A binder to this site on the ABM domain-containing protein had to meet two kinds of chemistry at once. The site's helices present leucine, alanine and aromatic side chains, which gain from being shielded from water, beside charged and polar groups, which are costly to bury without a partner.

Target sequence: MFGLFVRFTCKDDAAAAAFDDLVARTGELIRANEPGTVVYAVHRVDGRPLERVFYELYRDKEAFEEHESKAYVRAFLSQRDQYLSAVEVDRLDFVSGKGVDVEH

Starting binder, an 86-residue minibinder: SIEEEIRYLKRALPLAAEEIKMIREFIAYAAEMRPENTRRVAAGIDPRRAIRLYYMYKPQKKDAKRQLPEAIARYRYLRRRLQALQ

The two are predicted to dock like this:
């Protein structure tokens, strides 16, 4: 499995609200259309109201490429930068977990 | 069951509509990255960066234009299916 850990910092409270709305709409489409996206989890960070942390887990690299090929994902990627002052990404190799489907 | 199918369709139809909306928004955004629009994009921006953005978004816009009729067809199918079951 292939994972991403993403840290977003929003510009201000209004930008954070707009970012959250965009994320929620995109997330519904991911849930409906992407069986290869095993986890797409969005978090607020306690004590840091402008920060969001995403944990993303894809079945494999091909599933990640399929996710990135979706026009609604490309819409998200093109629109998000207006709301953000920083983006930090870590690429992750899955080792082990609970509550994730690793076999079928 | 027919009831389970109706419940699925009532959930799926608004999501199909949202997909169409987001695809259209991306096509409009990517259209701003054309060479004739680079003057506005390149204002205060390195011209090499403006050219790189154009070449990045050109194939993505083509893909989105291909995906749009498929998304519209899926929406119309779901709508017809729901109407037929109600």
């Amino acid at each position: 499995m292939f994972g991403l850990f993403v840290r977003f910092t929003c510009k201000d409270d209004a930008a954070a609200a707009a970012f959250d709305d965009l994320v929620a709409r995109t997330g519904e489409l991911i849930r409906a259309n992407e069986p290869g996206t095993v986890v797409y989890a969005v978090h607020r960070v306690d004590g840091r109201p402008l920060e969001r942390v995403f944990y993303e887990l894809y079945r494999d690299k091909e599933a990640f490429e399929e996710h990135e090929s979706k026009a609604y994902v490309r819409a998200f990627l093109s629109q998000r930068d207006q709301y953000l002052s920083a983006v930090e990404v870590d690429r992750l190799d899955f080792v082990s977990g609970k509550g994730v489907d690793v076999e079928h | 069951s027919i009831e389970e199918e109706i419940r699925y369709l009532k959930r799926a139809l608004p999501l199909a509509a949202e997909e169409i909306k987001m695809i259209r928004e991306f096509i409009a955004y990517a259209a701003e990255m054309r060479p004739e629009n680079t003057r506005r994009v390149a204002a205060g921006i390195d011209p090499r960066r403006a050219i790189r953005l154009y070449y990045m978004y050109k194939p993505q816009k083509k893909d989105a234009k291909r995906q749009l009729p498929e998304a519209i067809a899926r929406y119309r199918y779901l709508r017809r299916r729901l109407q037929a079951l109600q």

All structures and outcomes here were predicted rather than measured, and real binding may differ. Each variant was made from the baseline, the best design up to that point, and compared with it. Mutations always refer to the binder.

## Variant 1: E19I/M22G/Y57R

In the binder's first helix, E19 lay against target L29 and Y72, and M22 against target Y72 and A75. Y57, in its second helix, grazed target S78. Carrying E19I/M22G/Y57R, the design was probably a much weaker binder than the baseline. No reliable complex emerged. Glycine removes a packing side chain and destabilizes helices, either of which may have contributed.

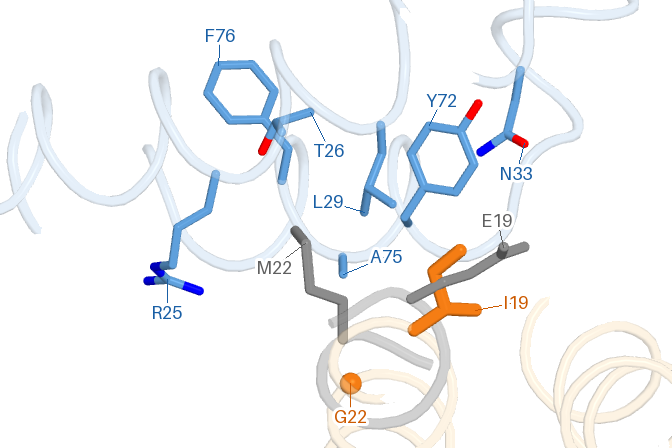
M22G and E19I overlaid on the earlier pose, with old side chains gray, new ones orange, and target residues, including L29, Y72 and A75, blue. Only one of the repeated predictions is pictured each time, with dashes for its possible hydrogen bonds; the text counts only contacts that most of the models share.

## Variant 2: E19W/E25A/Y57Q

Binder E19 and Y57 changed again, along with E25, which hydrogen-bonded to target Q79. One would have expected this variant to bind far more weakly than the baseline. Its placement was uncertain. Alanine could not supply the hydrogen bond, and tryptophan may have fitted poorly beside target L29 and Y72.

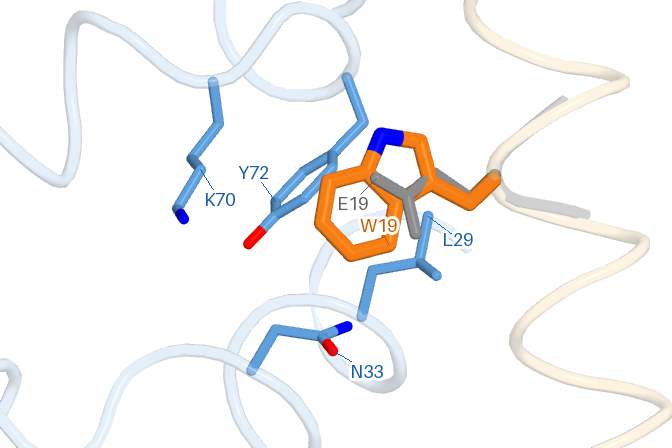
E19W beside target L29, N33 and Y72.

## Variant 3: E18W/M22T/A64M

Binder E18 formed a salt bridge with target R25, M22 covered target Y72 and A75, and A64 brushed target A71. With E18W/M22T/A64M made, binding was likely to be much poorer. The model settled on no clear arrangement. The charge pair was necessarily lost, and threonine probably lacked methionine's reach.

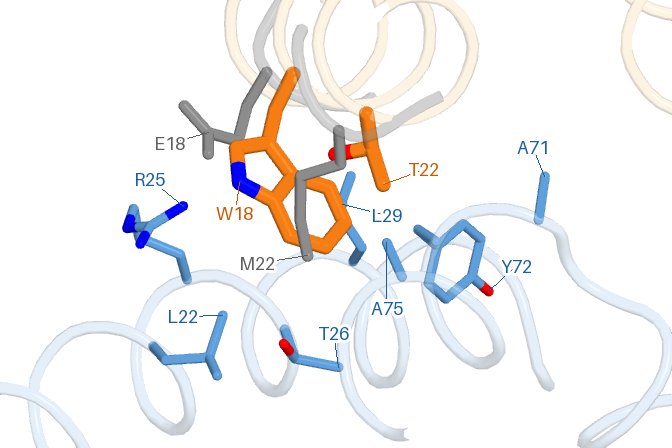
M22T and E18W overlaid on the earlier pose, near target R25, Y72 and A75.

## Variant 4: E19D/M22I/D63E

These conservative mutations altered binder E19 and M22, both against target Y72, and binder D63, the salt-bridge partner of target R74. Together they were a large predicted loss for binding. No new contacts could be trusted. Since charge and nonpolar character were preserved, side-chain length, branching or helix preference presumably mattered.

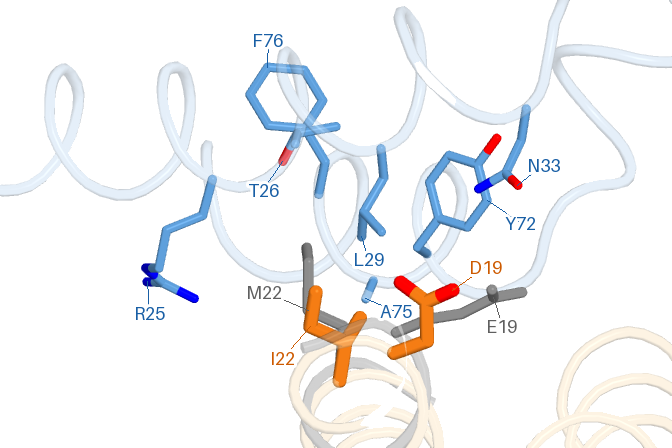
M22I and E19D overlaid on the earlier pose, near target L29, N33 and Y72.

## Variant 5: E18L/Y29H/Q60E

Binder E18, Y29 and Q60 rested on target R25, S78 and R74, respectively. Carrying E18L/Y29H/Q60E, the design probably bound far more weakly than the baseline. It could not be placed with confidence, leaving the cause unresolved, although an extra carboxylate near target R74 might have seemed favorable.

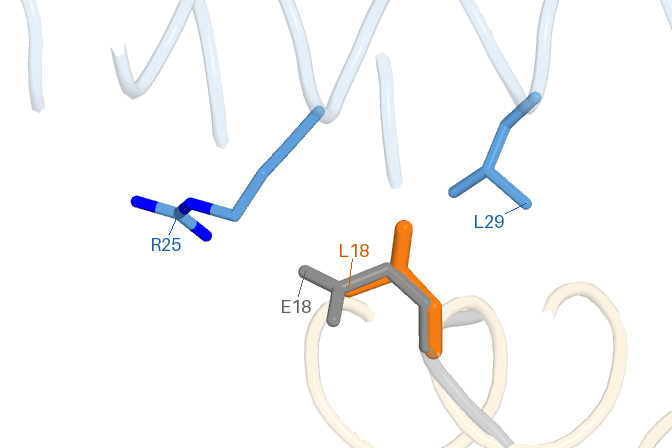
E18L beside target R25 and L29.

## Variant 6: E32R/T38A/Y57D

Binder E32 and T38 had no lasting contact with the target, and Y57 only skimmed target S78. One would have expected this variant to bind more weakly than the baseline. The binder shifted, bringing its Q67 against target K70, while none of the new residues held a contact. The effect may have been indirect, perhaps through altered surface charge.

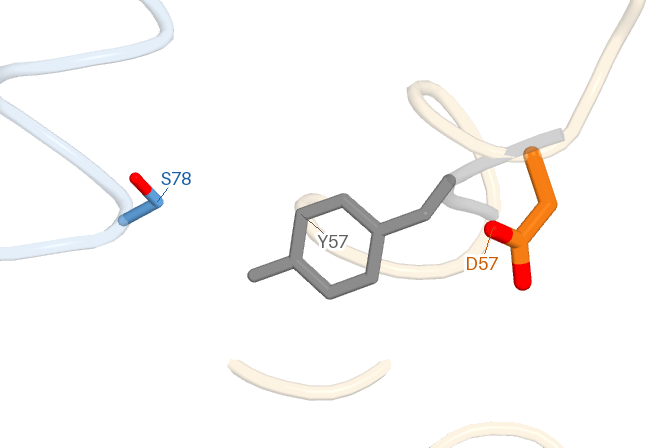
Y57D with target S78.

## Variant 7: L15Y/M22F/D63L

Binder L15 lay on target E28 and L29, M22 lay on target Y72 and A75, and D63 paired with target R74. With L15Y/M22F/D63L made, binding was likely to be far poorer. The predicted complex was unreliable. Leucine could not replace the salt bridge, and two rigid rings may have crowded the first helix's contact face.

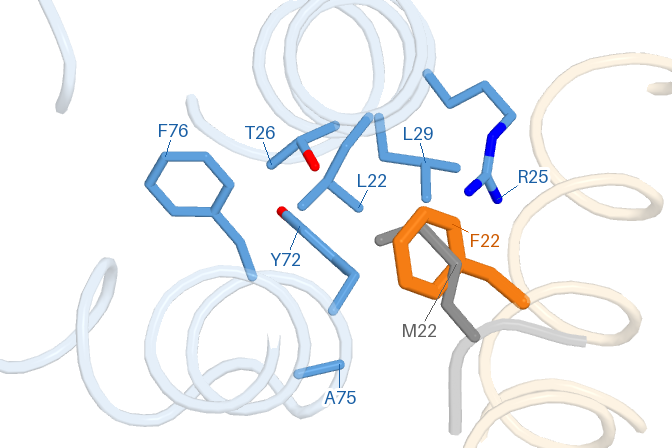
M22F among target R25, L29, Y72 and F76.

## Variant 8: L15I/E18M/P69K

Binder L15 met target E28 and L29, E18 paired with target R25, and P69 made no persistent contact. L15I/E18M/P69K was a large predicted gain for binding, and it became the baseline.

Binder M18 now stretched across target R25, E28 and L29, while I15 touched only lightly. Binder E19 gained a hydrogen bond to target N33, M22 reached target R25, and Q67 met target K70, although F26 left target S78. A flexible nonpolar chain over leucine and the carbon stems of charged residues was plausibly worth more than an exposed salt bridge. Removing proline may also have steadied the second helix, so no single mutation could be credited.

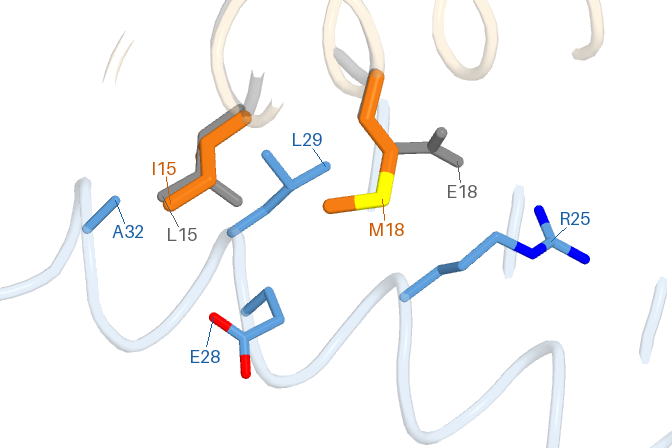
E18M and L15I beside target R25, E28, L29 and A32.

## Variant 9: F26Q/Y29V/Q60R

Binder F26 covered target R74 and A75, Y29 lay on target S78, and Q60 leaned on target R74. Carrying F26Q/Y29V/Q60R, the design was probably a much weaker binder than the new baseline. Binder Q26 kept the ring's partners, but V29 scarcely reached the target and M22 lost target A75. Binder R60 put a positive charge close to target R74, suggesting repulsion on top of thinner packing.

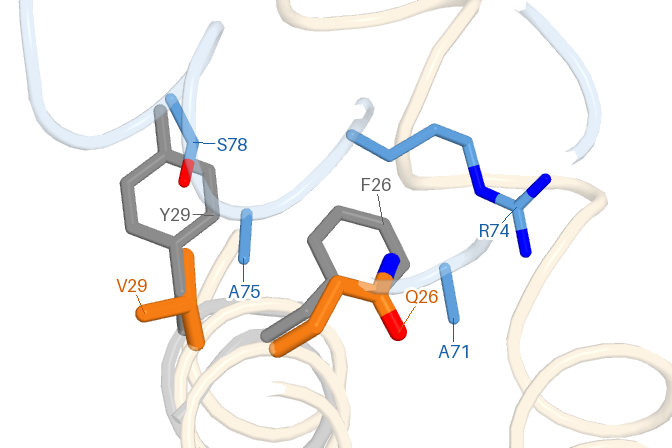
F26Q and Y29V near target R74, A75 and S78.

## Variant 10: E25P/Y29A/D63A

Binder E25, Y29 and D63 engaged target Q79, S78 and R74, respectively. One would have expected E25P/Y29A/D63A to bind much more weakly than the baseline. All three interactions vanished or faded, and binder E19 lost its bond to target N33. New packing elsewhere apparently could not compensate, and proline may have distorted the first helix.

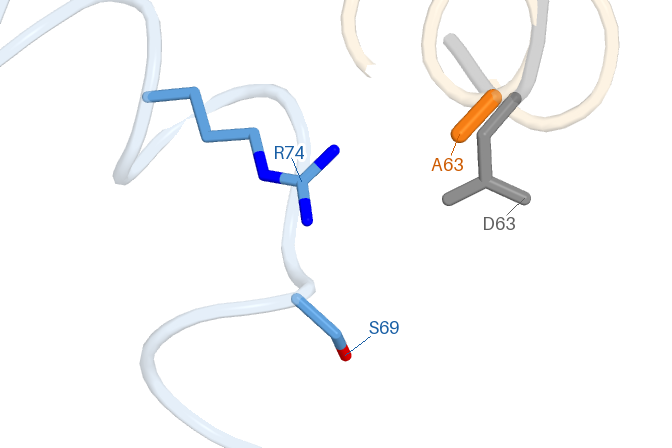
D63A near target S69 and R74.

## Variant 11: T38A/R48E/R81A

Binder T38, in the first helix, and R48 and R81, in the second, had no regular contact with the target. With T38A/R48E/R81A made, binding was likely to be better, and this variant became the baseline. The contacts were unchanged and did not explain the gain. Reduced positive charge or greater helix stability was possible, but T38A had also appeared in the less favorable variant 6.

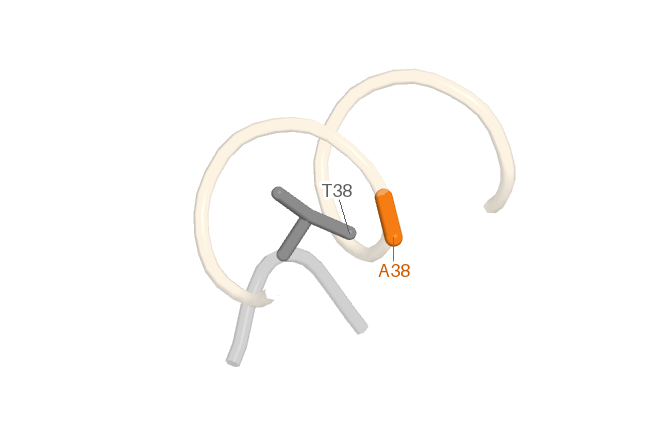
T38A, with no target residue near enough to be drawn.

## Variant 12: I15V/F26M/Q60W

Binder I15 brushed target E28, L29 and A32, while binder F26 and Q60 both rested on target R74. I15V/F26M/Q60W was a large computed loss for binding. The replacements kept the same partners, but binder M22 left target A75, and E25 traded its bond to target Q79 for a salt bridge with target R25. Reshaping the surface around target R74 may have disturbed the neighboring fit.

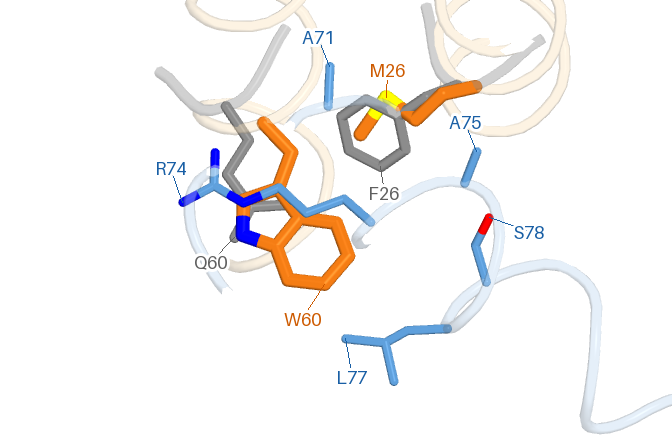
F26M and Q60W near target A71, R74 and A75.

## Variant 13: M18E/I23W/E25Y

Binder M18 spanned target R25, E28 and L29, I23 sat on target A71, and E25 bonded to target Q79. Carrying M18E/I23W/E25Y, the design probably bound far more weakly than the baseline. It adopted a different pose, with E18 paired to target R74, Y25 on target L29, Y72 and A75, and W23 grazing target S78 and Q79. The larger rings may have been incompatible with the original arrangement.

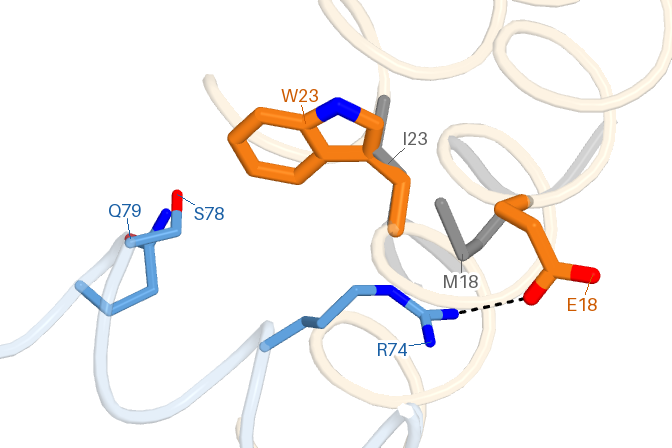
M18E and I23W near target R74, S78 and Q79, with the old binder overlaid on the new pose.

## Variant 14: M22Y/I23V/F26V

Binder M22, I23 and F26 together covered target R25, A71, Y72, R74 and A75. One would have expected M22Y/I23V/F26V to bind much more weakly than the baseline. No dependable pose was found. The valines probably covered less of the target's alanines, while tyrosine may have been too bulky.

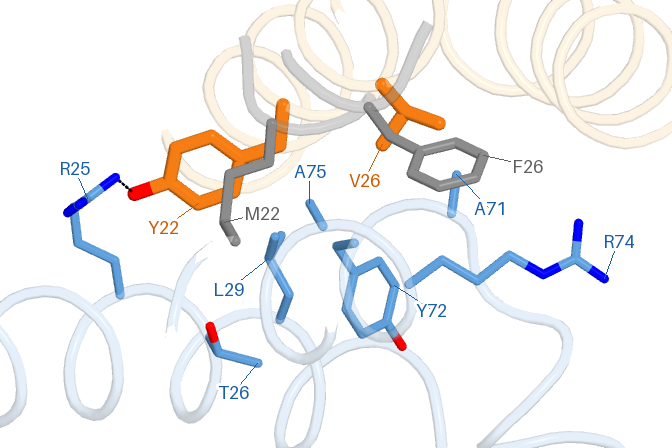
M22Y and F26V near target Y72, R74 and A75.

## Variant 15: E19I/D63E/A64E

Binder E19 lay on target L29 and Y72 and bonded to target N33, D63 paired with target R74, and A64 skimmed target A71. With E19I/D63E/A64E made, binding was likely to be far poorer. The binding geometry was left in doubt. Isoleucine could not keep the hydrogen bond, and the longer glutamates may have suited the second helix's close approach poorly.

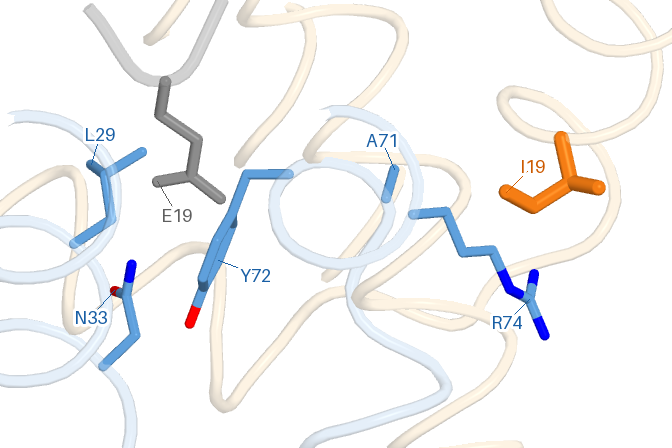
E19I overlaid on the earlier pose, near target L29, N33 and Y72.

## Variant 16: M18W/Y29E/A64I

Binder M18 lay across target R25, E28 and L29, Y29 met target S78, and A64 just reached target A71. M18W/Y29E/A64I was a large predicted loss for binding. Binder W18 covered target L22, R25, T26 and L29, E29 hydrogen-bonded to target S78, and I64 pressed on target R74. However, binder E19 and D63 lost their polar links to target N33 and R74, and binder R11 approached the like-charged target R31. These costs seemingly outweighed the added packing.

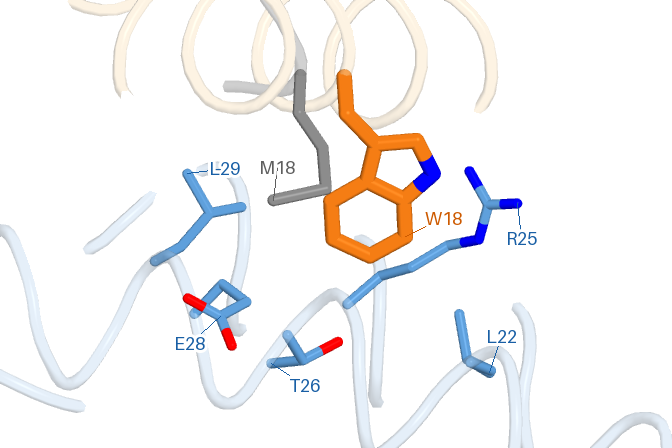
M18W among target L22, R25, T26 and L29.

## Variant 17: M22Q/E25Q/Q60S

Binder M22 sat among target R25, Y72 and A75, E25 bonded to target Q79, and Q60 rested on target R74. Carrying M22Q/E25Q/Q60S, the design was probably a much weaker binder than the baseline. Binder Q22 hydrogen-bonded to target R25, T26 and the backbone of Y72, but Q25 and S60 made only glancing contact, and binder D63 lost its salt bridge. The new bonds may not have repaid the cost of removing an amide from water.

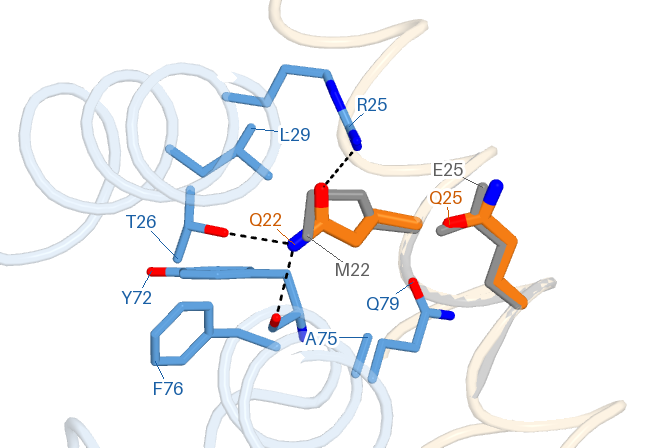
M22Q and E25Q near target R25, T26, Y72 and Q79.

## What the site favored

The best design was variant 11, which carried L15I/E18M/T38A/R48E/P69K/R81A. Its interface was modelled with confidence, and it was predicted to bind far better than the starting design.

Final sequence: SIEEEIRYLKRALPIAAMEIKMIREFIAYAAEMRPENARRVAAGIDPERAIRLYYMYKPQKKDAKRQLKEAIARYRYLRRALQALQ

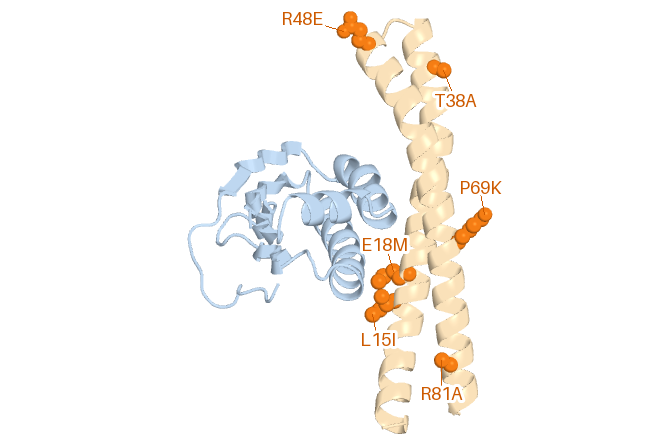
The whole final complex, with the target pale blue, the binder pale orange, and side chains that differ from the start as orange spheres.

Because mutations always came in groups, the preference at each position remained an inference. The predictions favored a nonpolar strip along the binder's first helix: flexible methionines at 18 and 22 over target R25, E28, L29, Y72 and A75, isoleucine at 23 on target A71, and aromatic rings at 26 and 29 against target R74, A75 and S78.

Around that strip they favored well-placed polar groups. Binder glutamates at 19 and 25 bonded to target N33 and Q79. From the second helix, binder D63 paired with target R74, Q60 lay against the same arginine, and Q67 bonded to the backbone of target S69 and A71.

The predictions went against every variant that replaced binder E19, M22, E25, F26, Y29, Q60 or D63, even conservatively. They argued for avoiding tryptophan at 18, rings or polar groups at 22, glycine or proline within the contact helix, positive charge beside target R74, and extra packing bought at the expense of the polar links to target N33 and R74.